Side-chain edits in a minibinder against a MerR family regulator

The site on this bacterial MerR family transcriptional regulator poses a problem of mixed chemistry: a long, mostly helical surface of leucines, isoleucines and methionines is interspersed with charged and amide side chains. A binder has to cover nonpolar atoms without stranding polar groups away from water. The starting design, a 63-residue minibinder, meets the site with two helices. All structures and effects described here are computed, not measured, and real binding may differ.

Target sequence: MAKGQSDRLFCQFPKRPDTTPLYTIGVVSRMLNIHPQTLRMYERLGLVKPARTEGNTRLYSEADVERIRRIQFLTKELGVNLAGVEVIFDLLEKIEQMQRQMREEMERRTKEMEEEIRRLRRLLGKVVRG

Starting binder: DLIEEAFERFKELVKELVRRYLAGNDDERSRRTVRRVIAYLTRKFLEYLIDFLDEVFDEDDDD

Modelled complex:
């Protein structure tokens, strides 16, 4: 109970999507305590698409691992069926886009305020001199 | 303002979720699932808004 909240860091991750292929299916299976057959099923259903080596070995990125954590949460904690997972992923992406847009707009407004403050300081300097 | 606009956009996304998830099968189990998802998304959205406001107010070092 007390530690279930510590994994809410999915929204707190750095914004960079790390798509570098890093982990084999066995490593991911151990990292997430998830059966390799389940990971293959997620790929077959189109829910995750790991890269492949020339030898046709799956390599998962940090972004792929994060997506798998989200699938596990949706299915196990919320009871979402696998068909519904993609609808929810689409909505999560739209929420993330909204987050970026809010941040960009706030930055723009901050710059405008700073410019206005600088303009007023110049005007004050003219009154003092003149 | 930005926060009000974000709430309106979030409400529209919730309506879209309900429509899309229940489009093929609107039974009691599916409605329970949608309610759980809405609760989850609302919590994440509120957590985002709080973090956003915290970052805005943490810009107070202007030396």
């Amino acid at each position: 109970m007390a530690k279930g909240q510590s994994d809410r860091l999915f929204c707190q991750f750095p914004k960079r999507p790390d798509t570098t292929p890093l982990y084999t299916i066995g490593v991911v299976s151990r990292m997430l305590n998830i059966h390799p057959q389940t990971l293959r099923m997620y790929e077959r259903l189109g829910l995750v698409k790991p890269a492949r080596t020339e030898g046709n070995t799956r390599l998962y990125s940090e972004a792929d691992v994060e997506r798998i954590r989200r699938i596990q949460f949706l299915t196990k904690e919320l009871g979402v069926n696998l068909a519904g997972v993609e609808v929810i992923f689409d909505l999560l992406e739209k929420i993330e886009q909204m987050q970026r847009q809010m941040r960009e707009e706030m930055e723009r407004r901050t710059k405008e305020m700073e410019e206005e403050i600088r303009r007023l300081r110049r005007l004050l300097g003219k009154v003092v001199r003149g | 303002d930005l926060i009000e606009e974000a709430f309106e956009r979030f409400k529209e996304l919730v309506k879209e979720l309900v429509r899309r998830y229940l489009a093929g099968n609107d039974d009691e189990r599916s409605r329970r699932t949608v309610r759980r998802v809405i609760a989850y998304l609302t919590r994440k959205f509120l957590e985002y808004l709080i973090d956003f406001l915290d970052e805005v107010f943490d810009e107070d070092d202007d030396d």

Each mutant is made from the parent, the best design so far, and replaces it only if predicted to bind better. Edits always refer to the binder.

With R9Q/Y48H, predicted binding comes out about equal to the parent's. On the binder's first helix, Q9 still lies against target M98 but loses the hydrogen bond to Q101. On the second, H48 keeps hydrogen bonding to target Q99 and trades contact with M102 for I95. Losses and gains may balance.

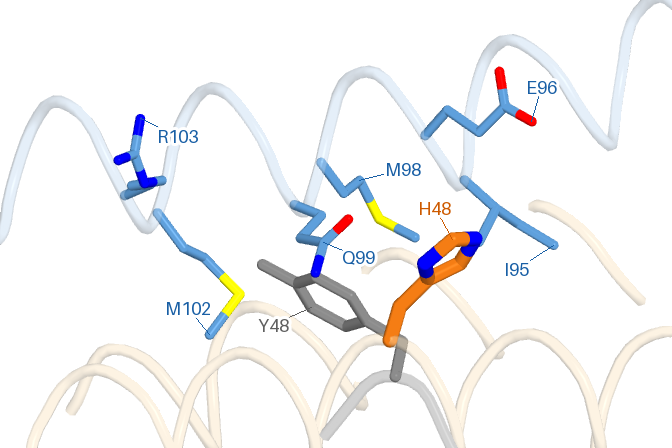
Y48H, with the old side chain gray, the new one orange and target residues, including I95, Q99 and M102, blue. These views use one predicted model apiece and draw its polar contacts as dashes; the discussion ignores those that don't recur across predictions.

R20L/E55A would seem to leave predicted affinity far lower. Both edits remove salt bridges, from binder R20 to target D90 and from binder E55 to target R103, and the mutant cannot be placed reliably on the target. These charge pairs may fix opposite ends of the interface, although their effects are not separated.

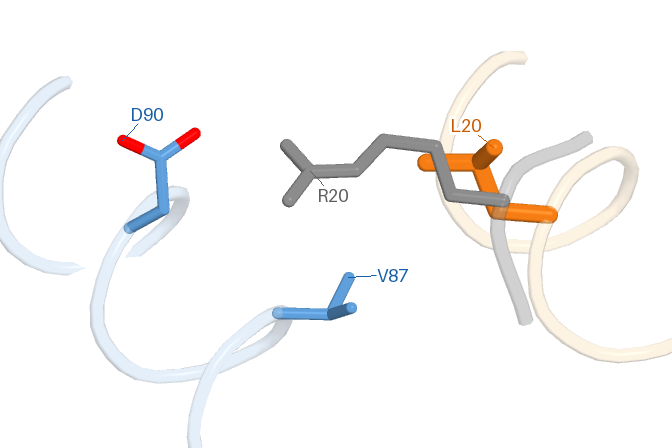
R20L with target V87 and D90.

For F52M, modelled binding is essentially unchanged from the parent. Methionine covers target M102 and M106 as phenylalanine does, suggesting that a flexible nonpolar chain can stand in for the ring here.

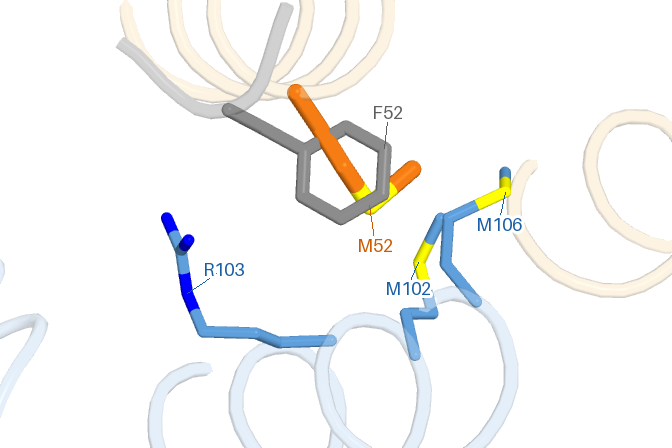
F52M with target M102, R103 and M106.

The computed outcome of L41H/F52Y is strongly negative for binding. Binder L41, in the second helix, only grazes target L92 and I95, whereas H41 rests on L92. Binder Y52 retains target M102 and M106. Each edit brings a polar group to a nonpolar patch, where shedding water may be costly, and either could be responsible.

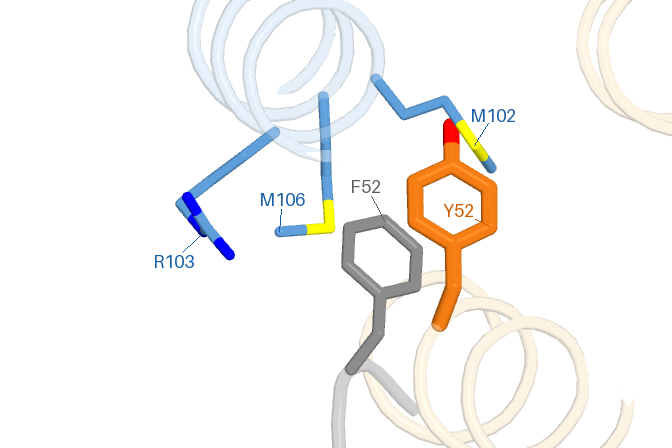
F52Y with target M102, R103 and M106.

L2I/L13I is predicted to help binding and becomes the parent. At the start of the first helix, I2 keeps leucine's contacts with target E105 and M106 and adds M102 and R109. Binder I13 meets the same target residues as before, L91, K94 and I95. Broader packing at position 2 is a plausible cause, but neither edit is tested alone.

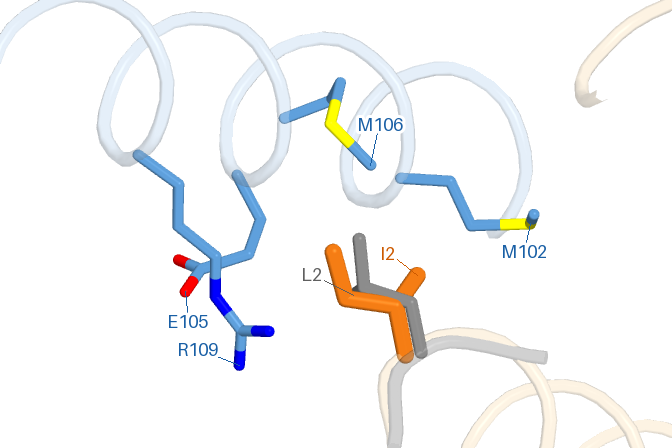
L2I with target M102, E105, M106 and R109.

Relative to this parent, R9K/V56Y is expected to bind about the same. Lysine reproduces arginine's contact with target M98 and its hydrogen bond to Q101. Tyrosine, though larger than valine, finds no partner beyond target M106.

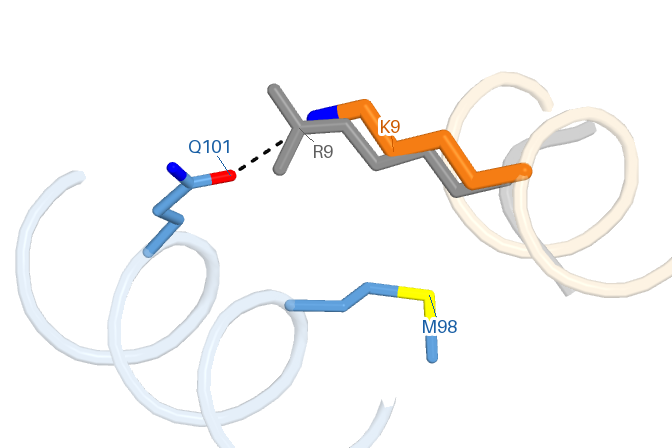
R9K with target M98 and Q101.

With R20V/E55V, predicted binding comes out weaker. Binder V20 still touches target V87 but cannot pair with D90. Binder E55 has no stable partner in this parent, and V55 only brushes target R103, so the lost salt bridge at position 20 is the likelier cause.

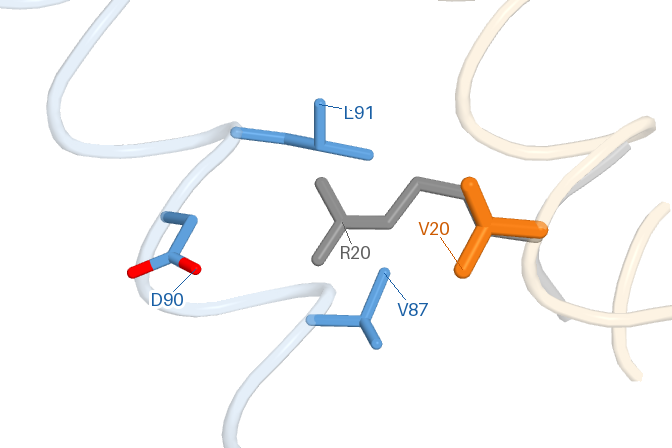
R20V with target V87, D90 and L91.

R20H/D51Q appears to leave modelled affinity lower. Histidine, shorter than arginine and mostly neutral, keeps target V87 but loses the bridge to D90. Binder Q51 gains a hydrogen bond to target Q99, which apparently does not compensate.

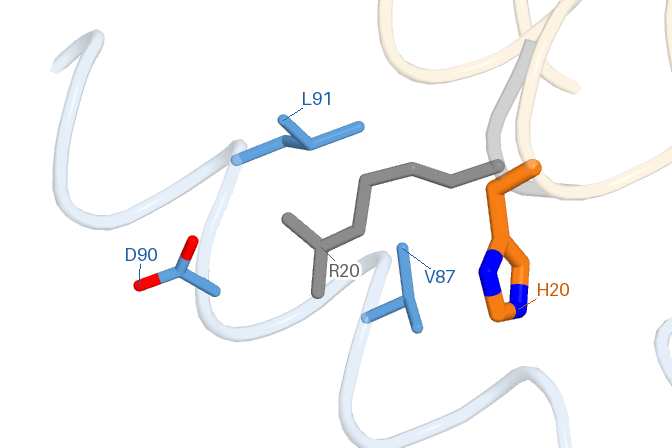
R20H with target V87, D90 and L91.

For E55D, predicted binding holds at the parent's level. The edit shortens a loosely engaged side chain late in the second helix while conserving its charge, and D55 makes only glancing contact with target R103.

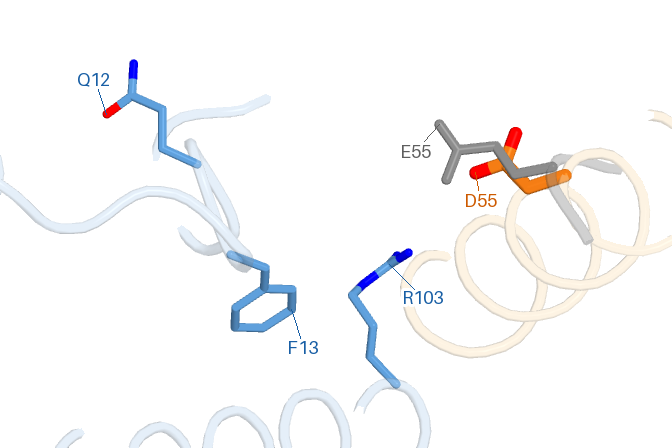
E55D with target Q12, F13 and R103.

Computed against the parent, I3A/L49M is flat for binding. Alanine gives up a marginal contact with target M102, and methionine takes over leucine's packing on that same residue, so its nonpolar cover probably changes little.

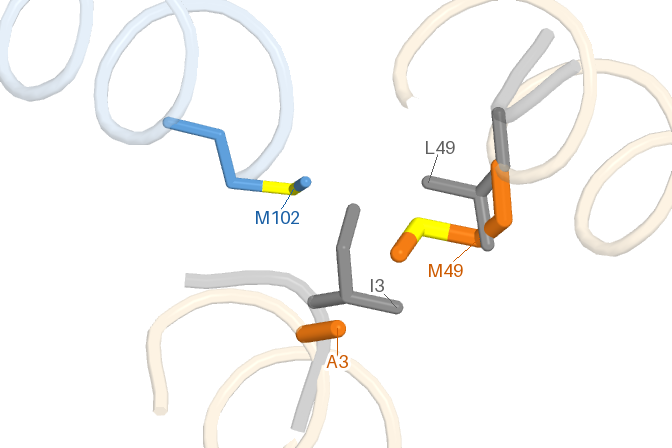
I3A/L49M with target M102.

L41W is predicted to hurt binding severely. The parent's leucine sits lightly against target L92, and with tryptophan no dependable bound arrangement emerges. Light contact need not mean spare room: the rigid double ring may be too large to fit between the chains.

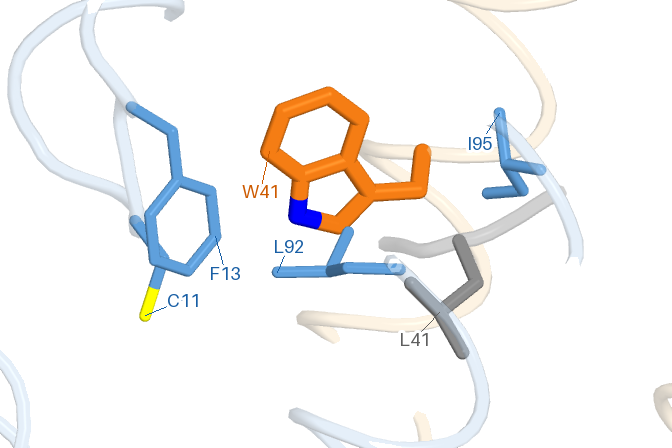
L41W with target C11, F13, L92 and I95.

Relative to the parent, D1L/E55S is expected to bind worse. The binder's terminal D1 only skims target R109, L1 has no stable partner, and position 55 has none before or after. Direct contacts explain little, though removing these acids may weaken longer-range attraction to target R103 and R109.

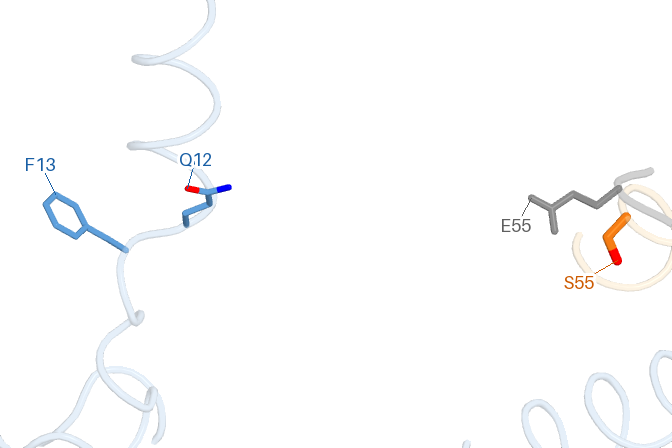
E55S with target Q12 and F13.

With Y40F/L41Y, modelled binding comes out level with the parent's. Binder F40 keeps target F73 and L78 but releases target F10, which binder Y41 picks up along with target L92. Position 41 can therefore accept a single ring bearing a polar group, at least beside F40.

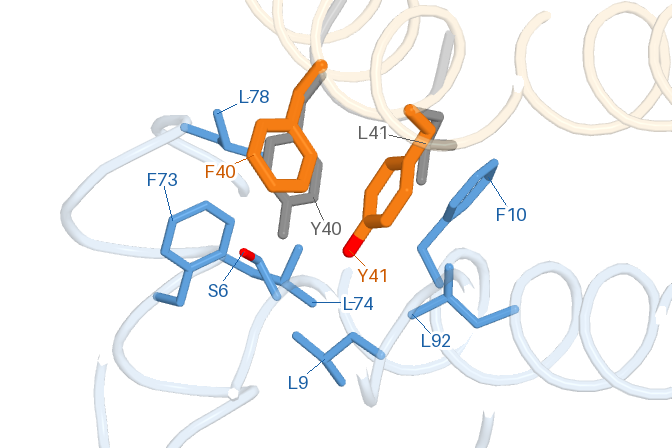
Y40F/L41Y with target F10, F73, L78 and L92.

I2N would seem to leave predicted affinity lower. Isoleucine nestles among target M102, E105, M106 and R109, whereas asparagine leaves both methionines and scarcely reaches the others. This single edit supports a role for nonpolar packing at position 2.

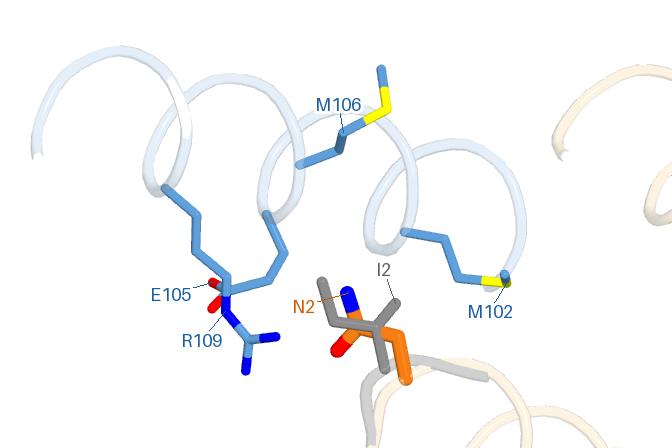
I2N with target M102, E105, M106 and R109.

For Y21M, computed binding stays about where it was. Binder Y21 lies on target V80 and G84 and hydrogen bonds to the backbone of N81; methionine loses that bond and makes only faint contacts. The binder shifts, bringing its Y40 onto target L74 and its L41 and K44 onto target L92, which may offset the loss.

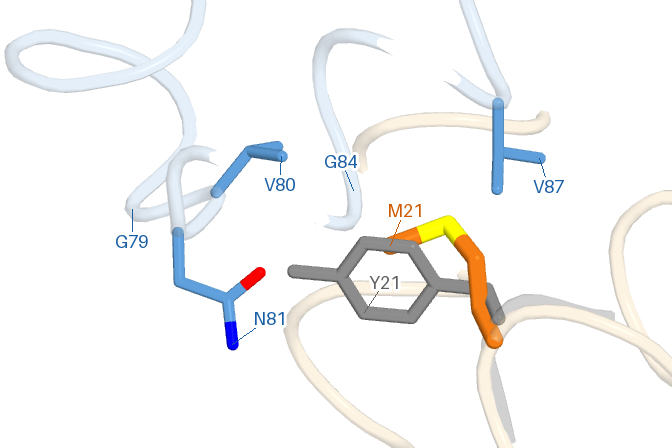
Y21M with target V80, N81, G84 and V87.

The computed outcome of Y48A is positive for binding, and this mutant becomes the parent. Alanine gives up tyrosine's contact with target M102 but still touches Q99, hydrogen bonding to it through the binder backbone. The binder repositions: its Y40 gains target L74 and L92, and its L41 gains target L91, while its A6, I13 and V37 lose target M102, I95 and L78, respectively. Removing the ring, a step that histidine does not take, may let the second helix settle more favorably.

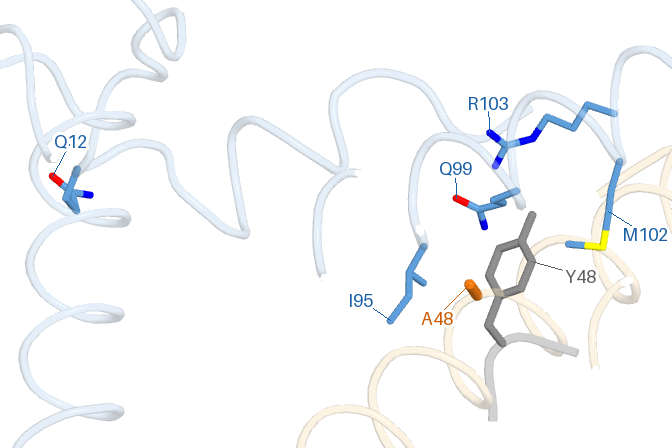
Y48A with target I95, Q99 and M102.

D58G seems binding-neutral in the prediction and is not kept. Neither aspartate nor glycine engages the target steadily from this position, far along the second helix.

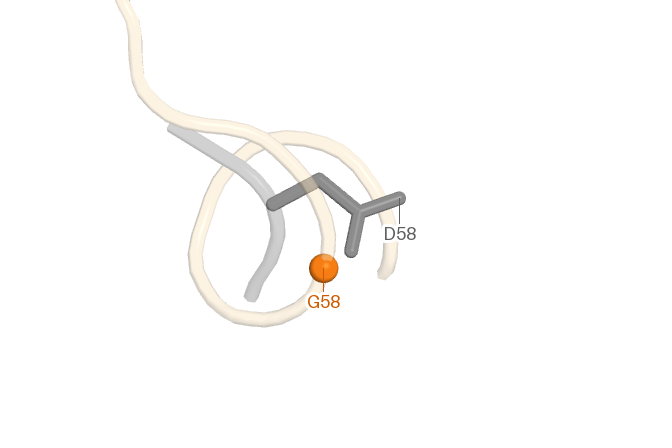
D58G, with no target residue near enough to be drawn.

The best design overall is L2I/L13I/Y48A, which is predicted to bind far better than the starting binder.

Final binder: DIIEEAFERFKEIVKELVRRYLAGNDDERSRRTVRRVIAYLTRKFLEALIDFLDEVFDEDDDD

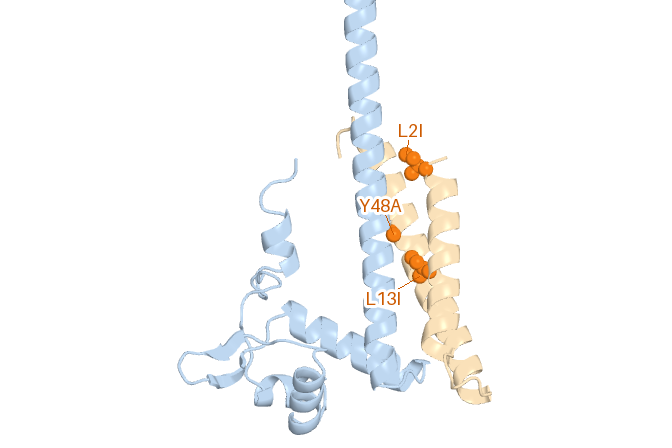
The final complex, with the target pale blue, the binder pale orange and side chains that differ from the start as orange spheres.

The predictions favor a long nonpolar face with complementary charges near its ends. Binder F10, I13 and L17 cover target L91 and I95, while binder V37, Y40 and L41 span target F73, L74, L78, I88 and L92. Binder F45, L49, F52 and V56 follow the target's methionines, M98, M102 and M106. Binder position 2 does best with a nonpolar side chain such as isoleucine, and position 48 does better with alanine than with tyrosine. Arginine at binder position 20, facing target D90, and an acid at 55, near target R103, appear worth keeping, although each is removed only alongside another edit.

The changes to avoid, on these predictions, are asparagine at binder position 2, tryptophan at 41, the combination L41H/F52Y, and loss of the flanking charges. Binder positions 3, 9, 21, 49, 56 and 58 tolerate the replacements tried, with no predicted gain in binding.